Engineer: This site on a DUF3782 domain-containing protein asks an antibody Fv to cover hydrophobic strands while accommodating the charged residues around them.

The target is: MEPAVLRLFQEKGIDVKEVYPRARTKRQGFAMEIDILAVDDTELVLVECKSRLSKDDVDEFVEKLTRFKDSFPHYRNFKAYGSVAGIEINEGIDRYAYRQGLFVIKPSGEGVAIANDDDFQPTAW

The starting Fv is: VH: QVQLVQSGAEVKKPGASVKVSCKASGYIFLAHDIHWVRQAPGQGLEWVGWIHTFLGLPFYAQKFRGRVTMTRDTSISTAYMELSRLRSDDTAVYYCARLPSSKDDPEDYSGPWGRGTLVTVSS VL: QAVLTQPPSVSGAPGQRVTISCTGSSSLNLGDYDVHWYQQLPGTAPKLLIYEDNKRPSGVPDRFSGSKSGTSASLAITGLQAEDEADYYCQSGGDQYNPVVFGGGTQLTVL

Computed backbone of the complex, before any changes:
């Protein structure tokens, strides 16, 4: 049985094949580390996890997304999406992340859920 | 008190499987990942894998992929490691631990390791 | 392959200073990772001794210190005491296939 978070992305149409923790490049001037990078053949999702998700965390993550393909140029032709995950999410920050085109993952029962509704359209980066 | 309490010692035959449990208390279980580290008799520490407790997402050392499964049950704050197709060289003490990570570290805790679970694989 | 190399053993007399080195292989630049150190007394679980290169958890005496320069990290123990006789491990991050790497361990003998 694959992890529930991968099924959640698959239900949203992203058929994740591989997952990398702390994906990293050392390229001078382009150094970057990704908490979790979930990849299929043509698409990928960067996932940023925080115990308490703040607006500043979302803003920093969006900045990382804008630089991602410069740091990882072999993914330049992939559709890149972003997701934030928080055990606690400050009031209104889930809606803020939604408006930035990000998936939002939070606790649900014994596991996790993508909080975005069916109308959500993720931003490609 | 921050504690990781592991299940008891196991004796297994080659080809069997073993499942070790690790119950956490004294902290927010979802806020910290659980690592599994083993130590064969007279040998050093060997990282087996970790589970991202919040996302339920396991990551395994390449050596163990295909034989190890790491899960957790958030309702009882418990992580599990199951190792299949056991061989005699899997005989080791298996520790669960909170290791310092790229997340914000728990600067003042010492000893967030379980006491270890001896798994003996013999015919 | 990402590997951390430690000397298999070191020794010192009570009151002396000893150091334990931890060197990354060519694929593991320790400048890119935090280095942690663990003490393992005989018959016990490892205990965090130093984290994030040079920080001590509560309860660890200041005679234990860590440092890092280039591709090498070092644990220093001053005022060596009999109870310091233990195994010591360094640990860092690694690559996406093995993101956590332990050194082979160093057996410290107090003579």
């Amino acid at each position: 049985m694959e992890p529930a978070v991968l099924r959640l992305f698959q239900e949203k149409g992203i058929d994740v094949k591989e997952v990398y923790p702390r994906a990293r490049t050392k390229r001078q001037g382009f150094a970057m580390e990704i908490d979790i990078l979930a990849v299929d053949d043509t698409e990928l999702v960067l996932v940023e996890c925080k115990s308490r998700l703040s607006k500043d965390d979302v803003d920093e993550f969006v900045e990382k997304l804008t630089r991602f393909k410069d740091s990882f140029p072999h993914y330049r032709n992939f559709k890149a999406y972003g997701s934030v995950a928080g055990i606690e999410i400050n009031e209104g920050i889930d809606r803020y992340a939604y408006r930035q085109g990000l998936f939002v993952i939070k606790p649900s029962g014994e596991g996790v859920a993508i909080a975005n509704d069916d109308d959500f359209q993720p931003t490609a980066w | 008190q921050v504690q990781l309490v592991q299940s008891g010692a196991e004796v297994k035959k080659p080809g069997a499987s073993v499942k070790v449990s690790c119950k956490a208390s004294g902290y927010i279980f979802l806020a910290h990942d659980i690592h599994w580290v083993r130590q064969a008799p007279g040998q050093g520490l060997e990282w087996v894998g970790w589970i991202h407790t919040f996302l339920g997402l396991p990551f395994y050392a390449q050596k163990f992929r295909g034989r190890v499964t790491m899960t957790r049950d958030t309702s009882i704050s418990t992580a599990y490691m199951e190792l299949s197709r056991l061989r005699s060289d899997d005989t080791a003490v298996y520790y669960c631990a909170r290791l310092p990570s790229s997340k914000d570290d728990p600067e003042d805790y010492s000893g967030p390791w379980g006491r270890g679970t001896l798994v003996t694989v013999s015919s | 392959q990402a590997v951390l190399t430690q000397p298999p053993s070191v020794s010192g007399a009570p009151g002396q200073r000893v150091t334990i080195s931890c060197t990354g292989s060519s694929s593991l630049n320790l400048g890119d990772y935090d280095v942690h150190w663990y003490q393992q007394l005989p018959g016990t679980a490892p205990k965090l001794l130093i984290y994030e290169d040079n920080k001590r958890p509560s309860g660890v005496p200041d005679r234990f210190s860590g440092s890092k320069s280039g591709t090498s990290a070092s644990l220093a123990i001053t005022g060596l005491q009999a109870e310091d006789e233990a195994d010591y491990y360094c640990q860092s991050g690694g690559d996406q296939y093995n993101p956590v790497v332990f050194g082979g361990g160093t057996q410290l003998t107090v003579l």

Analyst: All structures and binding effects here are computed predictions, not measurements. Numbering is sequential along each chain. Initially, CDR-H2 covers the hydrophobic patch, while the light chain meets target Y20 and R24.

Engineer: Does heavy-chain L30F/A31Y/G56I/F59M make a better or worse binder?

Analyst: A far worse one, by prediction. In CDR-H1, L30 rests on target I87 and A31 grazes S51 and I87; in CDR-H2, G56 skims target P3 and F59 covers V19 and P21. The mutant has no reliable placement. Crowding is plausible, but no single mutation can be blamed.

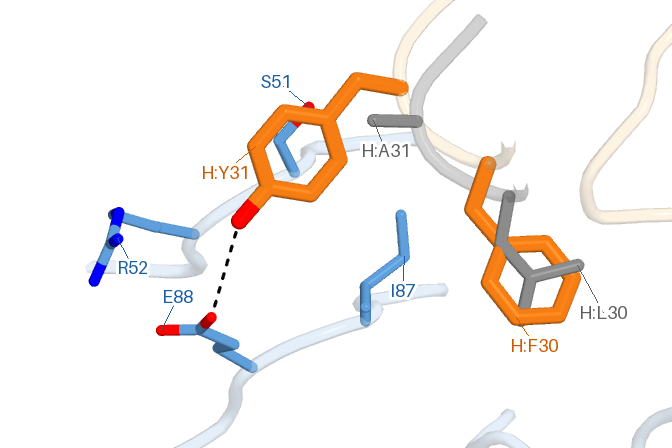
Heavy-chain L30F/A31Y, with old side chains gray and new ones orange, near target S51, R52, I87 and E88 in blue. Throughout, dashed lines are the polar contacts of just the one model drawn; the text follows the consensus of the predictions, so the two can differ.

Engineer: In which direction does heavy-chain L57M push binding?

Analyst: Downward, in the model. This CDR-H2 leucine touches target P3, V5 and I36. Methionine trades V5 for V19, suggesting that branched leucine fits this patch better.

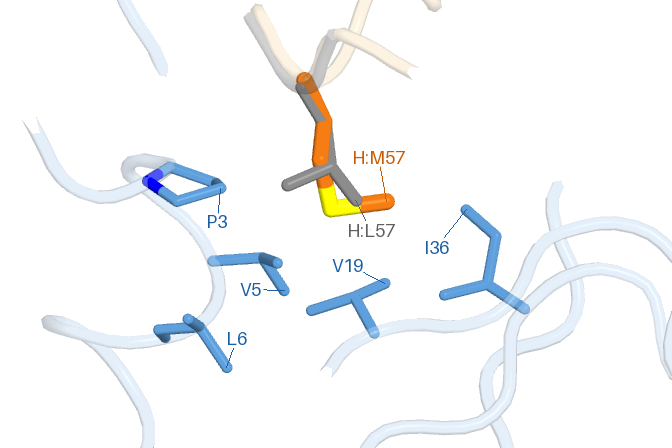
Heavy-chain L57M with target P3, V5, V19 and I36.

Engineer: Could heavy-chain W50Y/F54Y/G56L with light-chain Q96V weaken the interaction?

Analyst: Yes, it is predicted to. Heavy-chain Y50 keeps target P21 and light-chain V96 keeps target Y20, while heavy-chain L56 finds no lasting partner. Heavy-chain Y54 loses target K106 but hydrogen-bonds to the G86 and I105 backbones. Those bonds apparently cannot offset the combined cost.

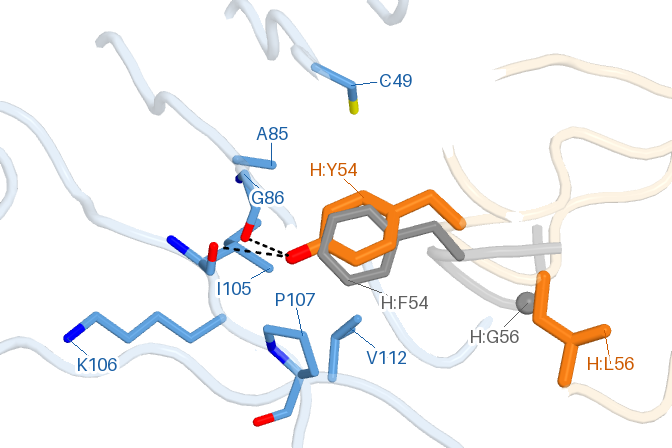
Heavy-chain F54Y/G56L with target G86, I105, K106 and P107.

Engineer: Does light-chain Q96R make this a weaker binder?

Analyst: No, predicted binding is about unchanged. This CDR-L3 position still lies against target Y20, and arginine adds a hydrogen bond to it without evident benefit. The starting design remains the baseline.

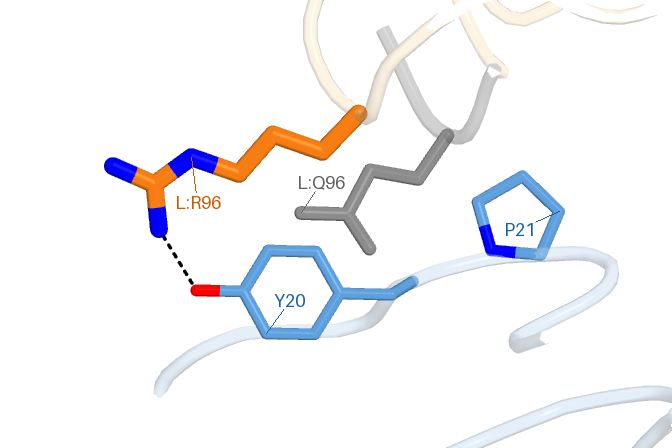
Light-chain Q96R with target Y20 and P21.

Engineer: Is the binder better or worse with heavy-chain F54Y alone?

Analyst: Far worse, as modelled. The phenylalanine nestles among target A85, G86, I87, K106, P107 and V112, whereas the mutant has no dependable pose. Burying a hydroxyl may be costly, though the milder loss in the earlier combination suggests that context matters.

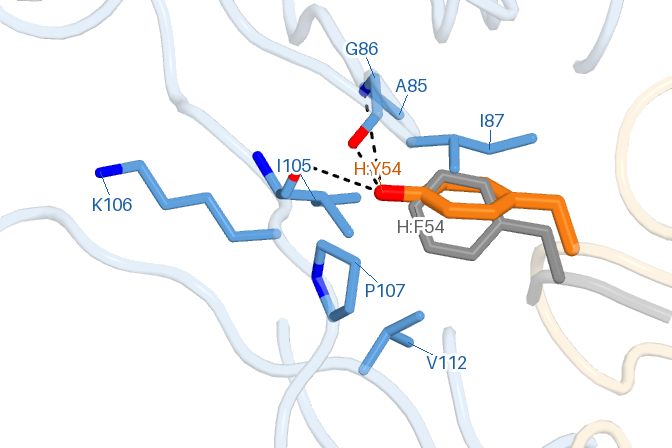
Heavy-chain F54Y with target A85, G86, I87, P107 and V112.

Engineer: Which way does heavy-chain H52Y move binding?

Analyst: Sharply downward, by prediction. This CDR-H2 histidine sits against target C49. With tyrosine the complex cannot be placed confidently, perhaps because the larger ring lacks room.

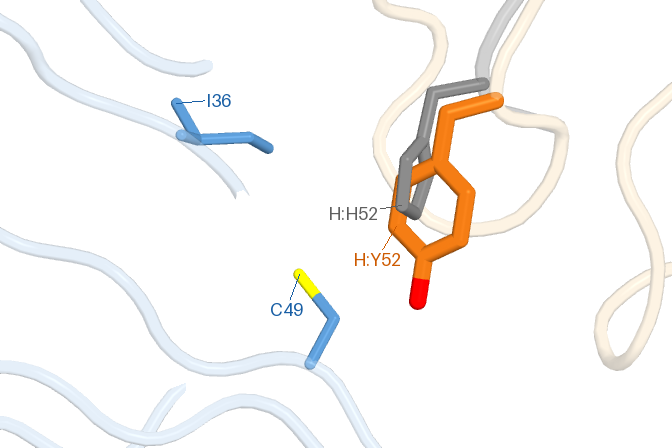
Heavy-chain H52Y with target I36 and C49.

Engineer: Could light-chain P99A weaken the interaction?

Analyst: Unlikely; it is expected to stay similar. The CDR-L3 proline only brushes target P21 and R22, so little seems lost when alanine makes no steady contact. The baseline keeps proline.

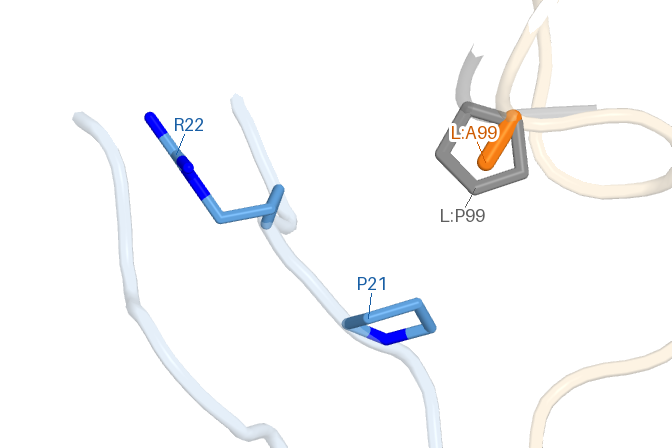
Light-chain P99A with target P21 and R22.

Engineer: Does heavy-chain H52I make the binder weaker?

Analyst: Yes, weaker in the model. Isoleucine touches target I36 instead of C49, and heavy-chain L55 also leaves C49, gaining target V112. A branched side chain may shift how the loop sits.

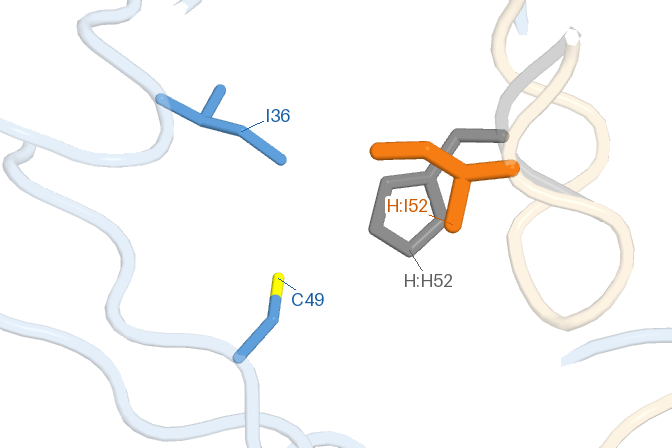
Heavy-chain H52I with target I36 and C49.

Engineer: Does heavy-chain T53I with light-chain Y33F/G93D/Q96R give a better or worse binder?

Analyst: A better one, by prediction, and it becomes the baseline. Light-chain D93 in CDR-L3 forms a salt bridge with target R24, where glycine had no partner. Light-chain F33 and R96 keep target R24 and Y20 respectively, and heavy-chain position 53 stays out of contact. Elsewhere, heavy-chain F59 gains target I36, and heavy-chain R72 bonds to the target E110 backbone. Charge pairing may help, but its share is not isolated.

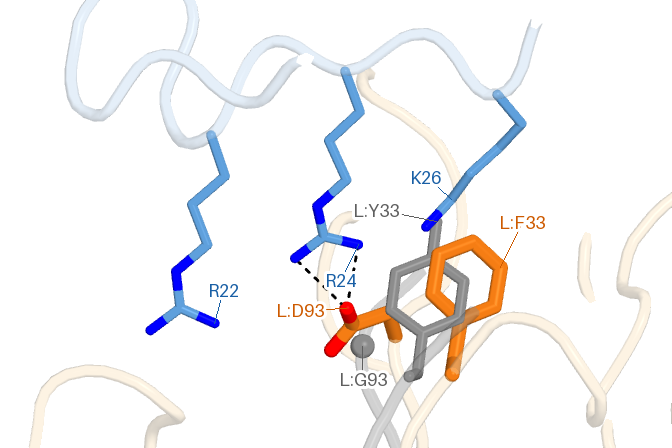
Light-chain Y33F/G93D with target R22, R24 and K26.

Engineer: In which direction does light-chain N98I push binding?

Analyst: Upward, as computed, so it joins the baseline. Neither residue at this CDR-L3 position steadily touches the target. However, light-chain G94 gains a backbone hydrogen bond to target R22, light-chain D32 gains one to R24, and light-chain D95 settles against R22. The light-chain D93 bridge to R24 goes, as does the heavy-chain S75 contact with target E110. I infer an indirect effect on loop shape.

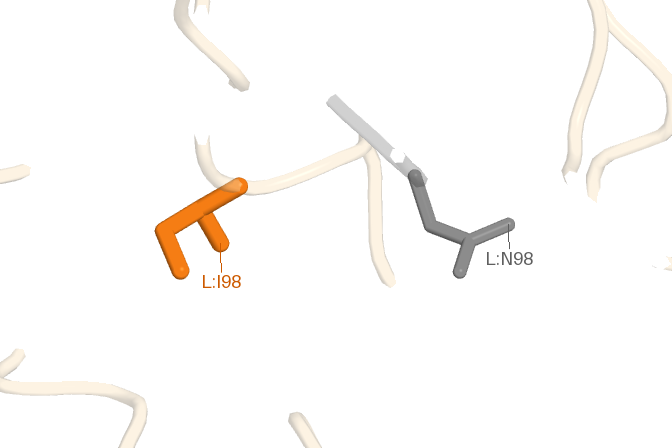
Light-chain N98I, with the old binder laid onto the new pose.

Engineer: Could heavy-chain H52F weaken the interaction?

Analyst: Yes, the predicted loss is large. Phenylalanine keeps the baseline histidine's contacts with target I36 and C49, but heavy-chain L55 loses C49. Given the tyrosine and isoleucine mutants, histidine's compact, polar ring seems to suit this spot.

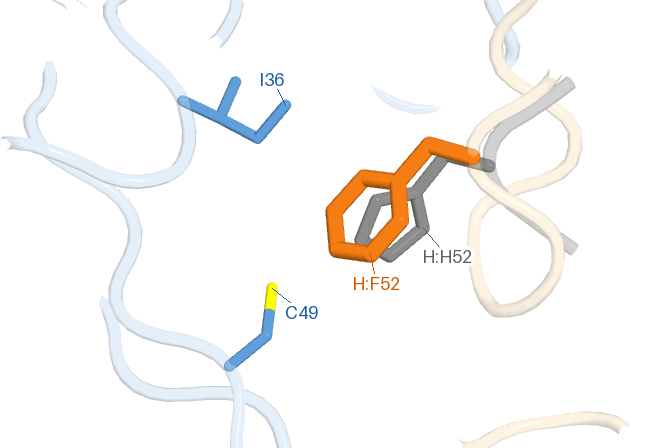
Heavy-chain H52F with target I36 and C49.

Engineer: Does heavy-chain L57F make a weaker binder?

Analyst: Yes, weaker by prediction. The ring reaches target P21 but loses V5, while heavy-chain H52 and F59 lose target C49 and I36 respectively. Methionine also gives up V5, so leucine's fit there may matter.

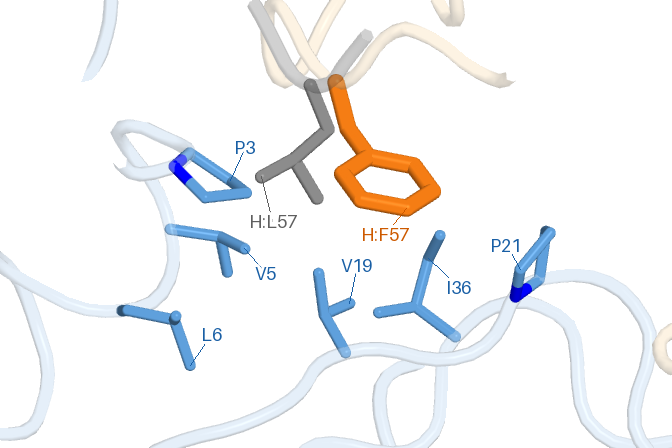
Heavy-chain L57F with target P3, V5, V19, P21 and I36.

Engineer: Is heavy-chain F54P better or worse for binding?

Analyst: Far worse, in the model. Proline abandons the pocket around target I87 and P107 and touches only C49. Heavy-chain K103 also loses its salt bridge to target E48, and light-chain F33 leaves target R24, suggesting that the aromatic ring anchors the wider interface.

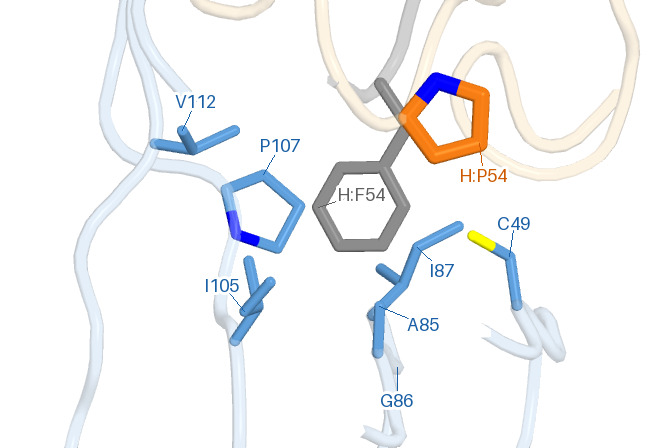
Heavy-chain F54P with target C49, I87, P107 and V112.

Engineer: Which way does light-chain N29D move binding?

Analyst: Upward, by prediction, and the baseline takes it. This CDR-L1 position has no stable target contact before or after, and heavy-chain S75 regaining target E110 hardly explains the gain. Longer-range attraction to the target's basic residues is one possibility.

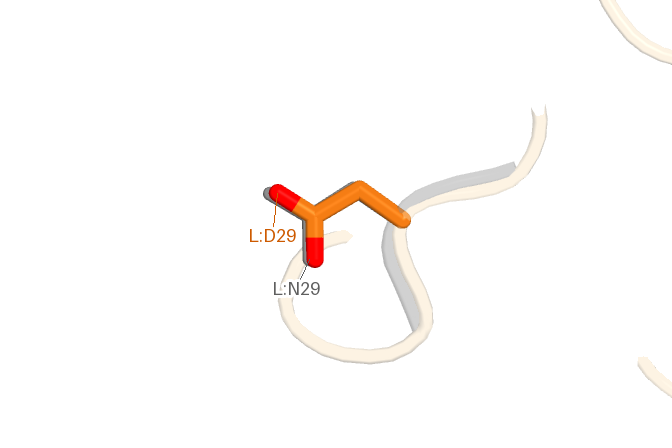
Light-chain N29D, with no target residue near enough to draw.

Engineer: Could heavy-chain F54P/Y109F with light-chain D29N/R96Q weaken the interaction?

Analyst: Yes, it is expected to weaken greatly. Heavy-chain P54 again trades the pocket for target C49. Light-chain Q96 loses arginine's hydrogen bonds with target P21 and Y75, gaining one to the R24 backbone. The other mutated positions stay out of contact. Proline is the likeliest cause, since it is damaging alone.

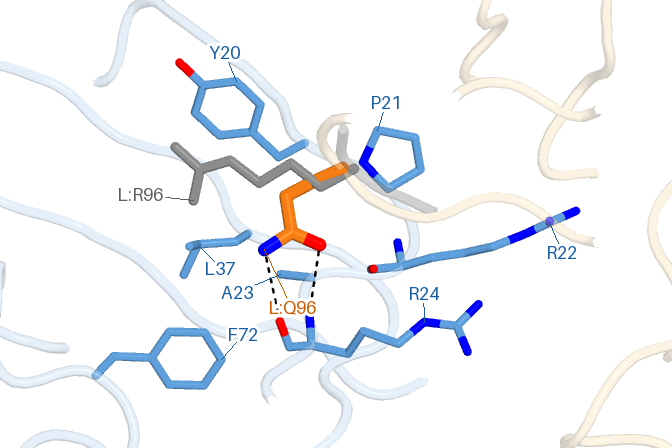
Light-chain R96Q with target Y20, P21, R22, A23 and R24.

Engineer: Does heavy-chain F59S make the binder weaker?

Analyst: Yes, far weaker as modelled. This CDR-H2 ring spans target V19, Y20, P21 and I36, whereas serine scarcely reaches P21. Heavy-chain T74 also loses its bond to the target E110 backbone. Serine is probably too small and polar to cover the patch.

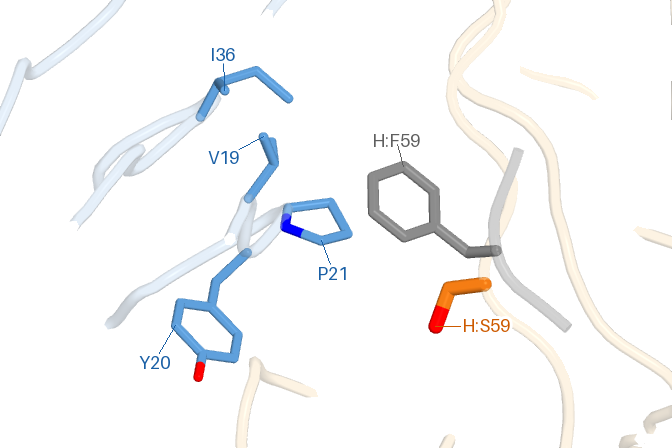
Heavy-chain F59S with target V19, Y20, P21 and I36.

Engineer: Which design is best overall?

Analyst: The one carrying heavy-chain T53I and light-chain N29D/Y33F/G93D/Q96R/N98I. It is predicted to bind far better than the start, with a confidently modelled interface.

Its sequence is: VH: QVQLVQSGAEVKKPGASVKVSCKASGYIFLAHDIHWVRQAPGQGLEWVGWIHIFLGLPFYAQKFRGRVTMTRDTSISTAYMELSRLRSDDTAVYYCARLPSSKDDPEDYSGPWGRGTLVTVSS VL: QAVLTQPPSVSGAPGQRVTISCTGSSSLDLGDFDVHWYQQLPGTAPKLLIYEDNKRPSGVPDRFSGSKSGTSASLAITGLQAEDEADYYCQSDGDRYIPVVFGGGTQLTVL

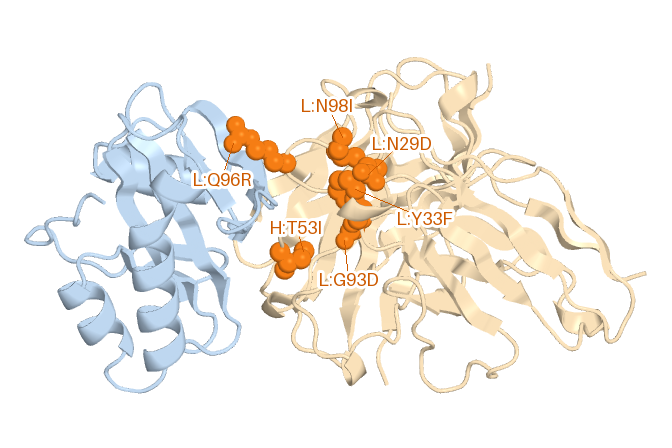
The final complex, with the target pale blue, the binder pale orange and side chains that differ from the start as orange spheres.

Engineer: What does this target want from a binder?

Analyst: On the heavy chain, the predictions favor a closely fitted CDR-H2: phenylalanine at 54 among target I87, P107 and V112, compact histidine at 52 against C49, leucine at 57 reaching V5, and a large hydrophobic ring at 59 over V19 and P21. In the final model, heavy-chain K103 also pairs with target D35 and E48.

On the light chain, they favor acidic residues facing the target's arginines, with D93 pairing with target R22 and D95 with target R24. Light-chain R96 lies along target Y20 and bonds to the neighboring backbone and Y75, though it is neutral when introduced alone. Light-chain D29 and I98 appear to help without direct contact.

They argue against tyrosine or proline at heavy-chain 54, larger rings or isoleucine at 52, methionine or phenylalanine at 57, and serine at 59. The predicted gains come from preserving those contact residues while adjusting their surroundings.